# Side-chain requirements for a minibinder against a Lentisphaerota acylphosphatase

The site considered here, on an acylphosphatase from Lentisphaerota, poses a problem of mixed chemistry. A glycine-rich loop leads into a helix bearing aromatic, basic and acidic side chains, and a second, largely nonpolar loop lies alongside. A binder must cover the nonpolar surface while compensating any polar groups it strips of water.

The target sequence, possibly one domain of the protein, is: MRKDNISFWGDKNMEVAYKVTIRGRVTGVGFRYSALDKAGEFKTIRGYVRNADYGEVEAWVQGDRKEVDMMLEWLKAGPCMARVDHFSFVEEKRDPSMTSFDII

The starting design, a 91-residue minibinder, is: DEDDVSEDDFNDMWYFLAMFAARMRRRRGDRRRPPYARFRPGEAPPAEAAAETLRFVEDVLARDRLSGRQRRRLRRLGRRLRRAARRRFGQ

Folding the sequences together gives this model.
């Protein structure tokens, strides 16, 4: 029998949130709409994507750790017309008010 | 809002729709070069490219299985692109 106490206590705490900074040829190439479409392939991904400045996209990616890891990997590559020159993320406290993934 | 779309927003809509439609057609085995391939990434498309992309979107809506929500989103975004192209390229 697995240790139910550890597994039970960790499942909800395995949700993570990241604020992501993406720089490069990433504005005006379909990045935000492609991210919205990709996020919709997941069950738990919530947050946002926005143009922070010319050549800079900011995203909030929150959800199940596995799905967040996959979404981050996708964001690092970007859609085919994008060129991601810089990709970084900072872990943040989960925001329960995030109920969807949106372009803002 | 929808009426005053920036160049970046216009290009985002266009590139996304063009890439999405091309992906769906490739899944069917259609390997024609997509319309965005003849432009430099980030280059603003001319009016004819927007029209061609909208025809691609219509083809996807007619021939590919999509959920009702995907269909509505694709139609809505296609209408936004059409309206934005009219404002951008004049009449």

All structures and binding effects described here are computed, not measured. Each variant is made from, and compared with, the best design so far, called the reference. Residues belong to the binder unless assigned to the target.

## 1. Positions 15, 16, 19 and 36

For p.Tyr15Trp + p.Phe16Leu + p.Met19Ile + p.Tyr36Val, the prediction is that binding is sharply down. In the starting design, Tyr15, Met19 and Tyr36 gather around target Met81, while Phe16 lies against target Tyr33, Ser34 and Asp37. The variant cannot be placed reliably on the target. All the replacements are hydrophobic, which suggests that shape also matters, but none can be blamed individually.

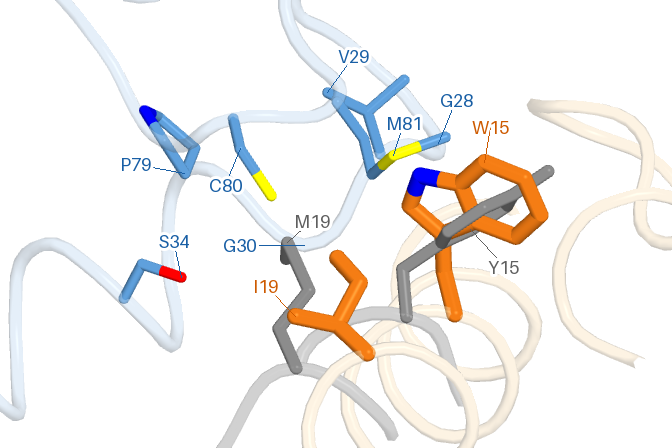
The p.Tyr15Trp and p.Met19Ile substitutions near target Val29 and Met81, with old side chains gray, new ones orange and target residues blue. Only one of the repeated predictions is pictured each time, with dashes for its possible hydrogen bonds; the description keeps to bonds found in a majority of the models.

## 2. Positions 11, 25, 42 and 77

As modelled, p.Asn11Gln + p.Arg25Met + p.Gly42Gln + p.Leu77Val is a gain for binding. Gly42, in a loop, only grazes the target, whereas Gln42 rests against target Arg25 and Val29 and hydrogen-bonds to the backbone of target Thr27. Positions 11 and 77 keep their respective target partners, Gly28 and Tyr33, and binder position 25 has no lasting contact. The reach of the Gln42 amide is a plausible explanation, although it is not tested alone. This variant becomes the reference.

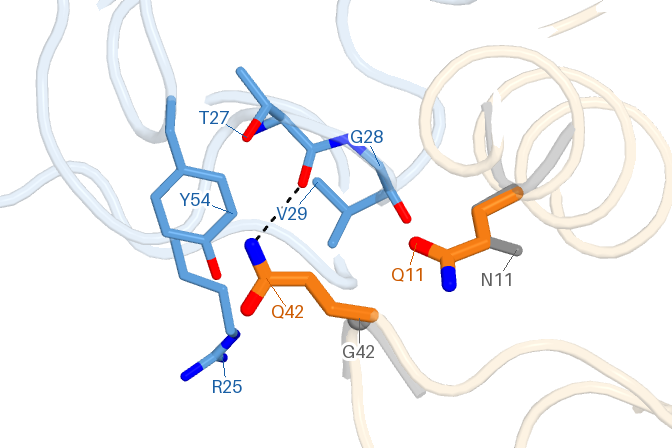
The p.Gly42Gln and p.Asn11Gln substitutions beside target Arg25, Thr27, Gly28 and Val29.

## 3. Position 36

With the reference as the baseline, p.Tyr36Glu greatly lowers predicted affinity. The loop tyrosine covers target Cys80 and Met81, but glutamate finds no stable partner, and Met19 also loses contact with target Pro79 and Met81. A carboxylate, which is costly to desolvate, probably suits this nonpolar patch poorly.

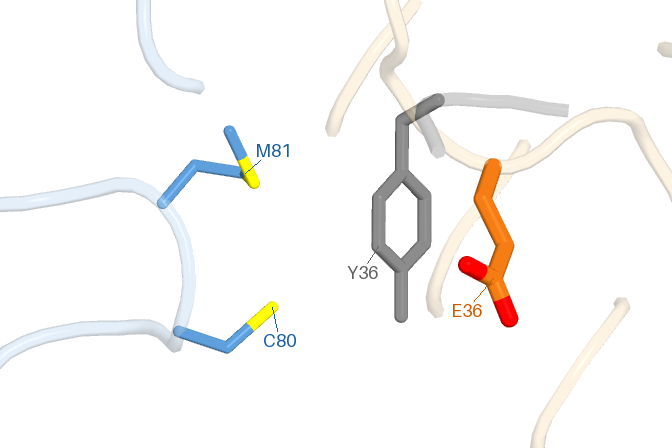
The p.Tyr36Glu substitution beside target Cys80 and Met81.

## 4. Position 19

In the modelled complex, p.Met19Gly is an affinity-reducing change. Met19 extends from helix 1 to target Pro79, Cys80 and Met81, which glycine cannot reach. A salt bridge from Arg23 to target Asp37 also disappears, although Gln42 gains a hydrogen bond to target Tyr54. Lost nonpolar packing and glycine's low helix propensity may both contribute in this background.

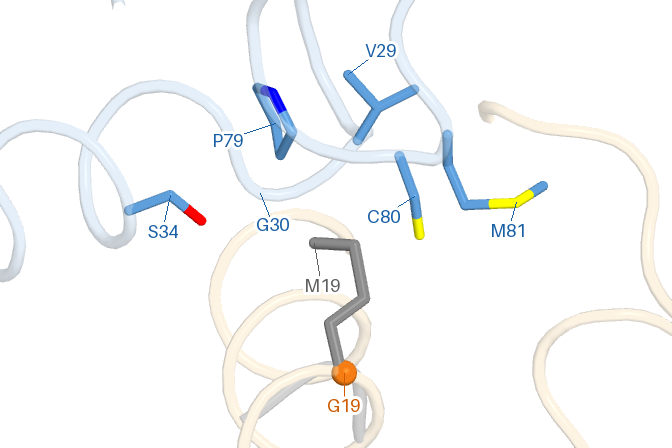
The p.Met19Gly substitution facing target Pro79, Cys80 and Met81.

## 5. Positions 24, 39, 49 and 73

The combination p.Met24Ala + p.Phe39Leu + p.Ala49Val + p.Arg73Leu is expected to improve binding. Of these positions, only 73, in helix 3, steadily touches the target. Leucine stays against target Asp37 but gives up arginine's salt bridge to it and the contact with target Leu36. Arg23 also loses its bridge to target Asp37, while Gln42 gains a hydrogen bond to target Tyr54. These contacts do not readily explain the gain, which could arise within the binder's fold. All four substitutions enter the reference.

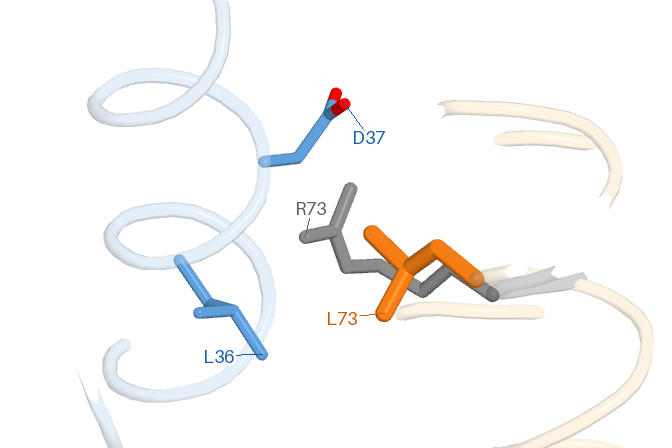
The p.Arg73Leu substitution next to target Leu36 and Asp37.

## 6. Position 69

The predicted outcome of p.Arg69Leu is a large loss of binding. From helix 3, Arg69 forms a salt bridge with target Asp37 and hydrogen-bonds to the backbone of target Asp37 and Gly40. Leucine merely rests against that glycine, and Met19 and Tyr36 lose hold of target Met81. Arg23 regains its bridge to target Asp37 without rescuing the design, suggesting that the placement of the guanidinium group matters beyond its charge.

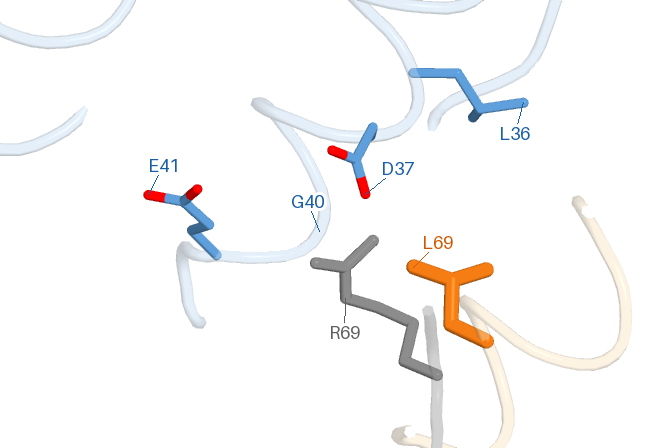
The p.Arg69Leu substitution near target Asp37, Gly40 and Glu41.

## 7. Positions 11, 19, 24 and 42

For p.Gln11Met + p.Met19Gly + p.Ala24Gln + p.Gln42Gly, predicted binding is essentially flat. Met11 still meets target Gly28, and position 24 remains without a steady partner, yet the glycines abolish the contacts of Met19 and Gln42 with the target's loops and with target Arg25. The contacts leave this neutrality unexplained, particularly as p.Met19Gly alone is unfavorable in variant 4. Compensation by the other substitutions or the newer background is possible. The reference is retained.

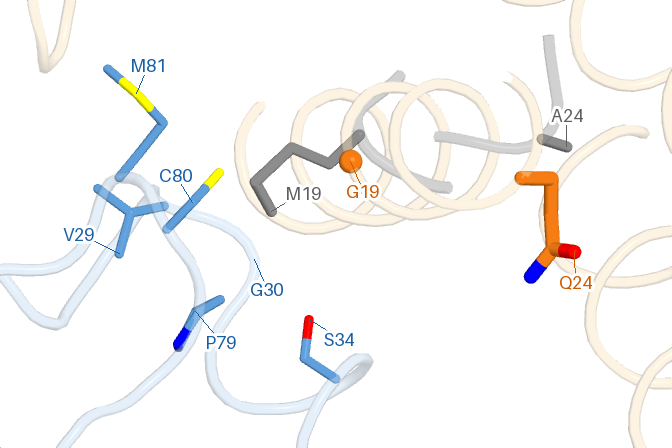
The p.Met19Gly and p.Ala24Gln substitutions, shown with target Pro79, Cys80 and Met81.

## 8. Position 77

As computed, p.Val77Ile is a severe loss for binding. Both side chains lean from helix 3 onto target Tyr33, and the only contact lost is between Gln42 and target Arg25. That scarcely accounts for so large an effect. The extra methylene may shift the binder, a reading consistent with the improvement that accompanies leucine's replacement by valine in variant 2.

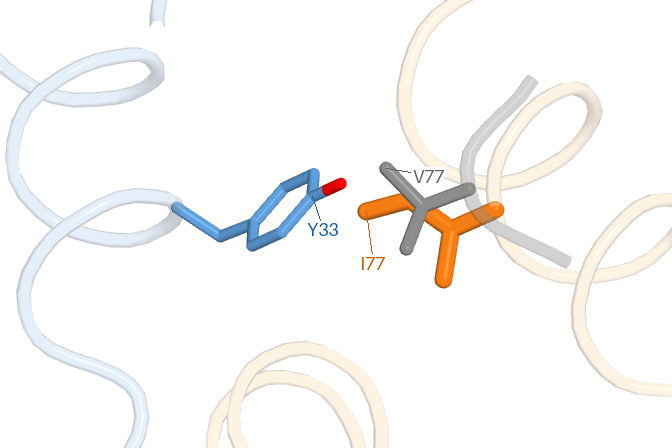
The p.Val77Ile substitution against target Tyr33.

## 9. Positions 9, 11, 16 and 41

Relative to the reference, p.Asp9Tyr + p.Gln11Ser + p.Phe16Leu + p.Pro41Trp markedly lowers predicted affinity. No dependable binding geometry emerges. The substitutions remove the charge that pairs Asp9 with target Arg32, shorten the side chain beside target Gly28, take the Phe16 ring off the target helix and put a bulky indole where proline meets target Arg25. Their separate costs are unknown.

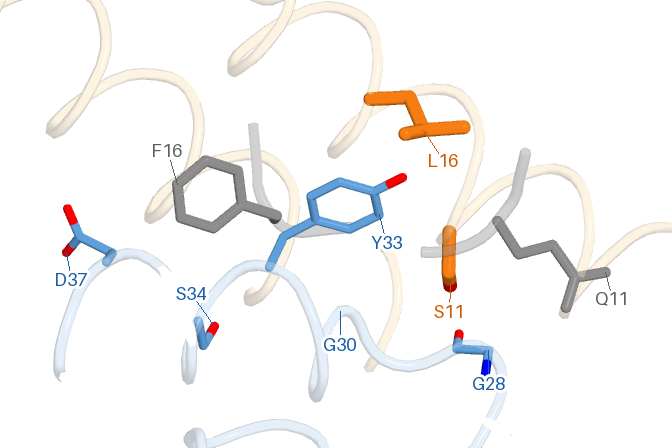
The p.Gln11Ser and p.Phe16Leu substitutions near target Gly28, Tyr33, Ser34 and Asp37.

## 10. Position 73

For the binder in complex with the target, p.Leu73Met is predicted to be strongly affinity-reducing. Leucine touches only target Asp37, while methionine also reaches target Tyr33 and Leu36. The wider contact therefore does not explain the result. One possibility is that ordering the flexible chain costs more than its packing returns.

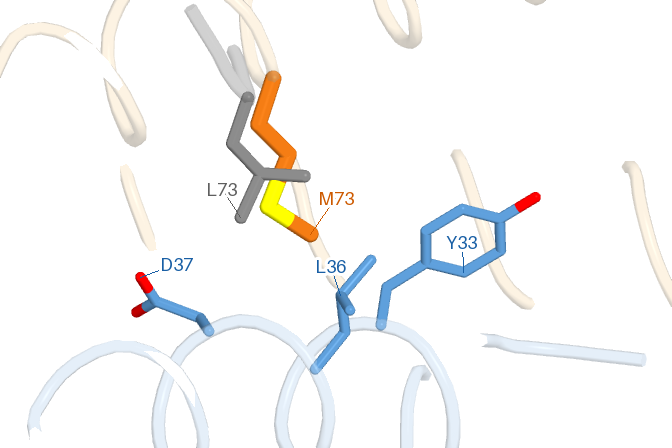
The p.Leu73Met substitution among target Tyr33, Leu36 and Asp37.

## 11. Positions 11, 12, 16 and 69

The combination p.Gln11Arg + p.Asp12Asn + p.Phe16Leu + p.Arg69Ser is expected to impair binding severely. In the reference, Asp12 of helix 1 hydrogen-bonds to the backbone of target Gly28, Val29 and Gly30 and pairs with target Arg32. Asparagine has a similar shape but lacks the charge that suits such a site. Because Phe16 and Arg69 are lost too, the absence of a well-defined complex cannot be assigned to position 12 alone.

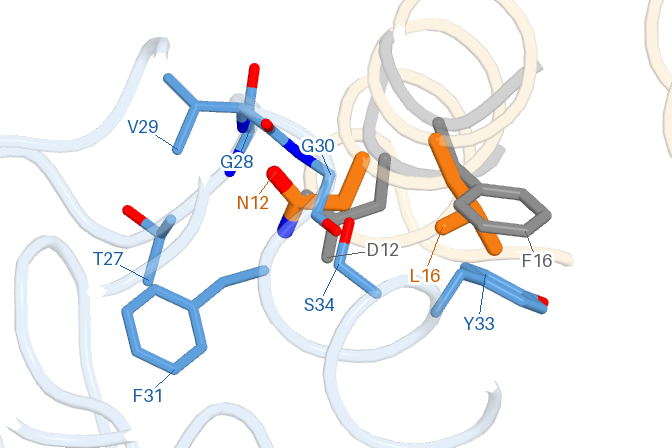
The p.Asp12Asn and p.Phe16Leu substitutions, overlaid on the reference pose, near target Gly28, Val29, Gly30 and Tyr33.

## 12. Position 73

The computed outcome of p.Leu73Ser is a large loss of binding. Serine only brushes target Asp37, and Tyr36 parts from target Met81. Taken with the methionine result, this suggests that the position favors leucine's compact, branched bulk over a small polar group or a longer flexible chain.

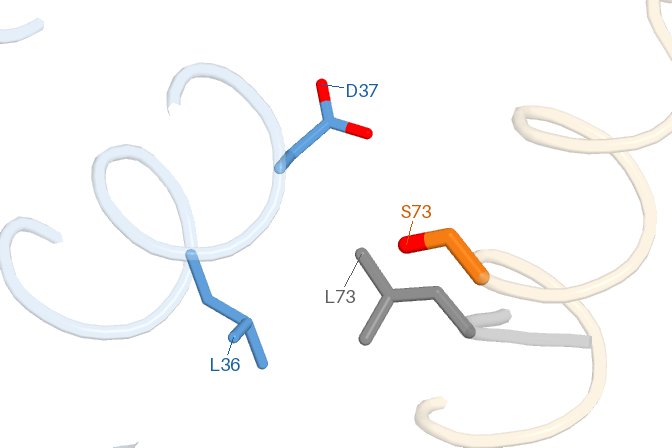
The p.Leu73Ser substitution beside target Leu36 and Asp37.

## 13. Position 14

For p.Trp14Phe, the prediction is that binding is up. Neither ring at this helix 1 position makes lasting contact with the target, so the benefit is presumably indirect, perhaps through better seating of the helix within the binder. Gln42 loses its hydrogen bond to target Tyr54, which thus appears dispensable. This variant becomes the reference.

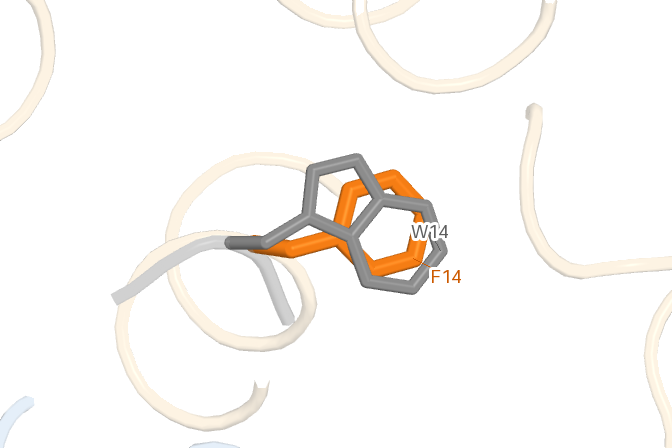
The p.Trp14Phe substitution, with no target residue near enough to be drawn.

## 14. Positions 15, 16, 20 and 77

As modelled, p.Tyr15His + p.Phe16Ile + p.Phe20Trp + p.Val77Ala is a major loss for binding. In the reference, Tyr15 covers target Val29 and Met81, Phe16 and Val77 meet target Tyr33, and Phe20 skims target Asp37. The variant's placement is uncertain. Shrinking three packing residues while enlarging a peripheral one plausibly spoils the fit.

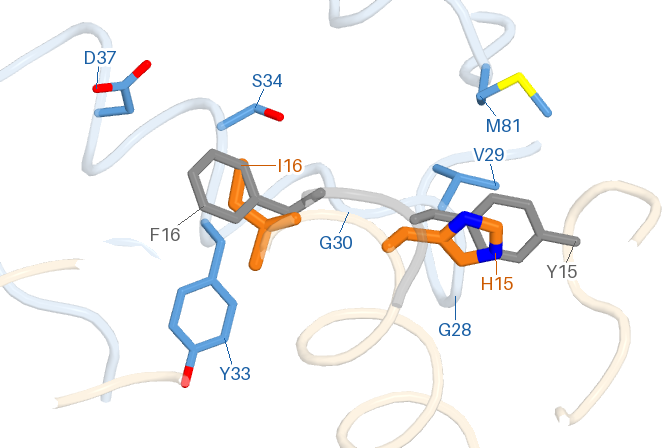
The p.Phe16Ile and p.Tyr15His substitutions near target Val29, Tyr33 and Met81.

## 15. Positions 9, 23, 36 and 73

Against the reference, p.Asp9Trp + p.Arg23Asp + p.Tyr36Phe + p.Leu73Ser greatly lowers predicted affinity. No trustworthy complex is obtained. Serine at position 73 is already unfavorable alone, and removing the charge opposite target Arg32 while adding an acid near target Asp37 may compound the damage. The effect of deleting the hydroxyl from Tyr36, which lies on target Met81, cannot be separated.

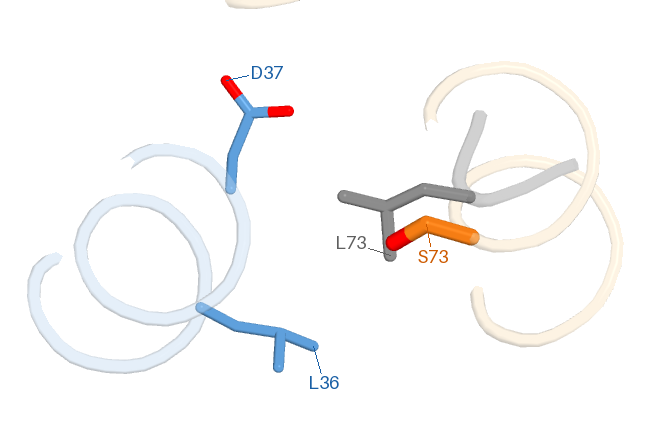
The p.Leu73Ser substitution, shown with target Leu36 and Asp37.

## 16. Positions 12, 13, 15 and 19

The variant p.Asp12Thr + p.Met13Asp + p.Tyr15His + p.Met19Leu is computed to be a strongly affinity-reducing change. In the reference, Asp12 hydrogen-bonds along the target backbone from Gly28 to Arg32, a network that neutral threonine is unlikely to reproduce. An acid also replaces Met13 against target Tyr33, and both helix 1 partners of target Met81 change. With no reliable arrangement to inspect, the cause remains unresolved.

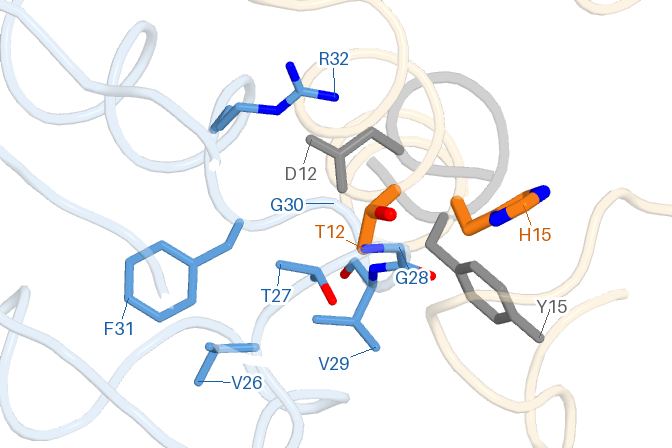
The p.Asp12Thr and p.Tyr15His substitutions, overlaid on the reference pose, beside target residues Val26 to Arg32.

## 17. Positions 9, 11, 69 and 73

The combination p.Asp9Tyr + p.Gln11Met + p.Arg69His + p.Leu73Tyr is expected to impair binding greatly. The complex is again poorly defined. Tyrosine cannot replace the salt bridge from Asp9 to target Arg32, and histidine, shorter and mostly neutral, is unlikely to reproduce the bonds from Arg69 to target Asp37 and Gly40. Tyr73 may add crowding, whereas Met11 also occurs in the neutral variant 7. The reference is unchanged.

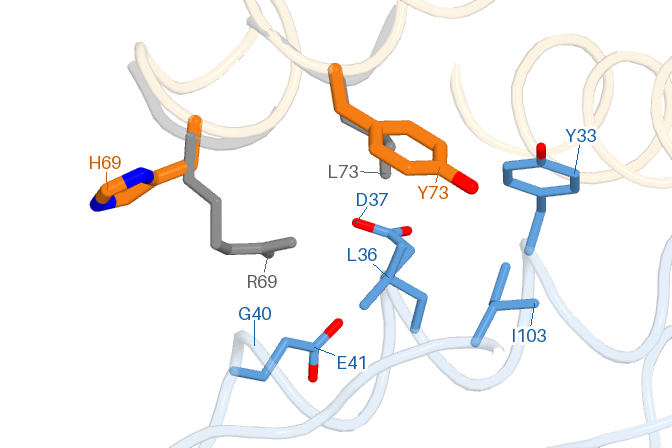
The p.Arg69His and p.Leu73Tyr substitutions, overlaid on the reference pose, near target Tyr33, Leu36, Asp37 and Gly40.

## The resulting design

The best design overall is variant 13, which also carries the substitutions of variants 2 and 5. It is predicted to bind far better than the starting design, through a confidently modelled interface.

Its sequence is: DEDDVSEDDFQDMFYFLAMFAARAMRRRGDRRRPPYARLRPQEAPPAEVAAETLRFVEDVLARDRLSGRQRRLLRRVGRRLRRAARRRFGQ

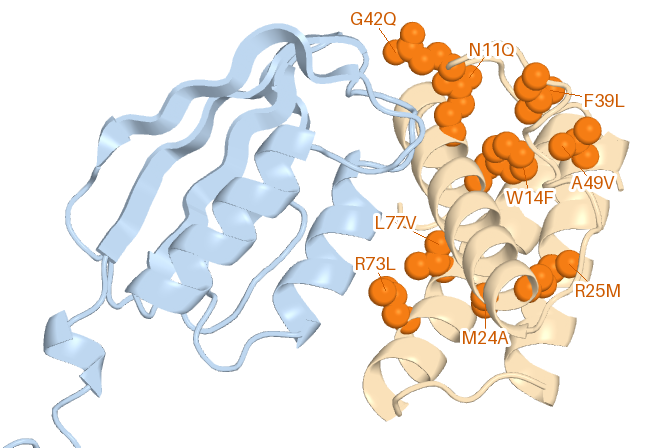
The whole final complex, with the target pale blue, the binder pale orange and side chains that differ from the start as orange spheres.

## What the target asks of a binder

The predictions favor charged anchors on either side of a nonpolar surface. On one side, Asp12 places a carboxylate against the backbone of the target's glycine-rich loop and joins Asp9 in pairing with target Arg32, although neither acid is tested alone. On the other, Arg69 engages target Asp37 and the nearby backbone, a role supported by a single substitution.

Between them, the favored designs cover target Met81 and its surroundings with aromatic Tyr15 and Tyr36 and nonpolar Met19, whose removal is tolerated in one combination. Met13, Phe16 and Val77 pack around target Tyr33, to which Arg80 hydrogen-bonds. Size appears critical on helix 3, with leucine preferred at position 73 and valine at 77. Gln42 offers a backbone hydrogen bond without appearing essential, and phenylalanine is preferred to tryptophan at position 14, outside the interface.

The predictions argue against an acid at position 36, loss of arginine at 69, methionine or serine at 73, and isoleucine at 77. Every combination that replaces Asp9, Asp12, Tyr15 or Phe16 also fares badly, so the models favor keeping these residues while exploring positions around the interface.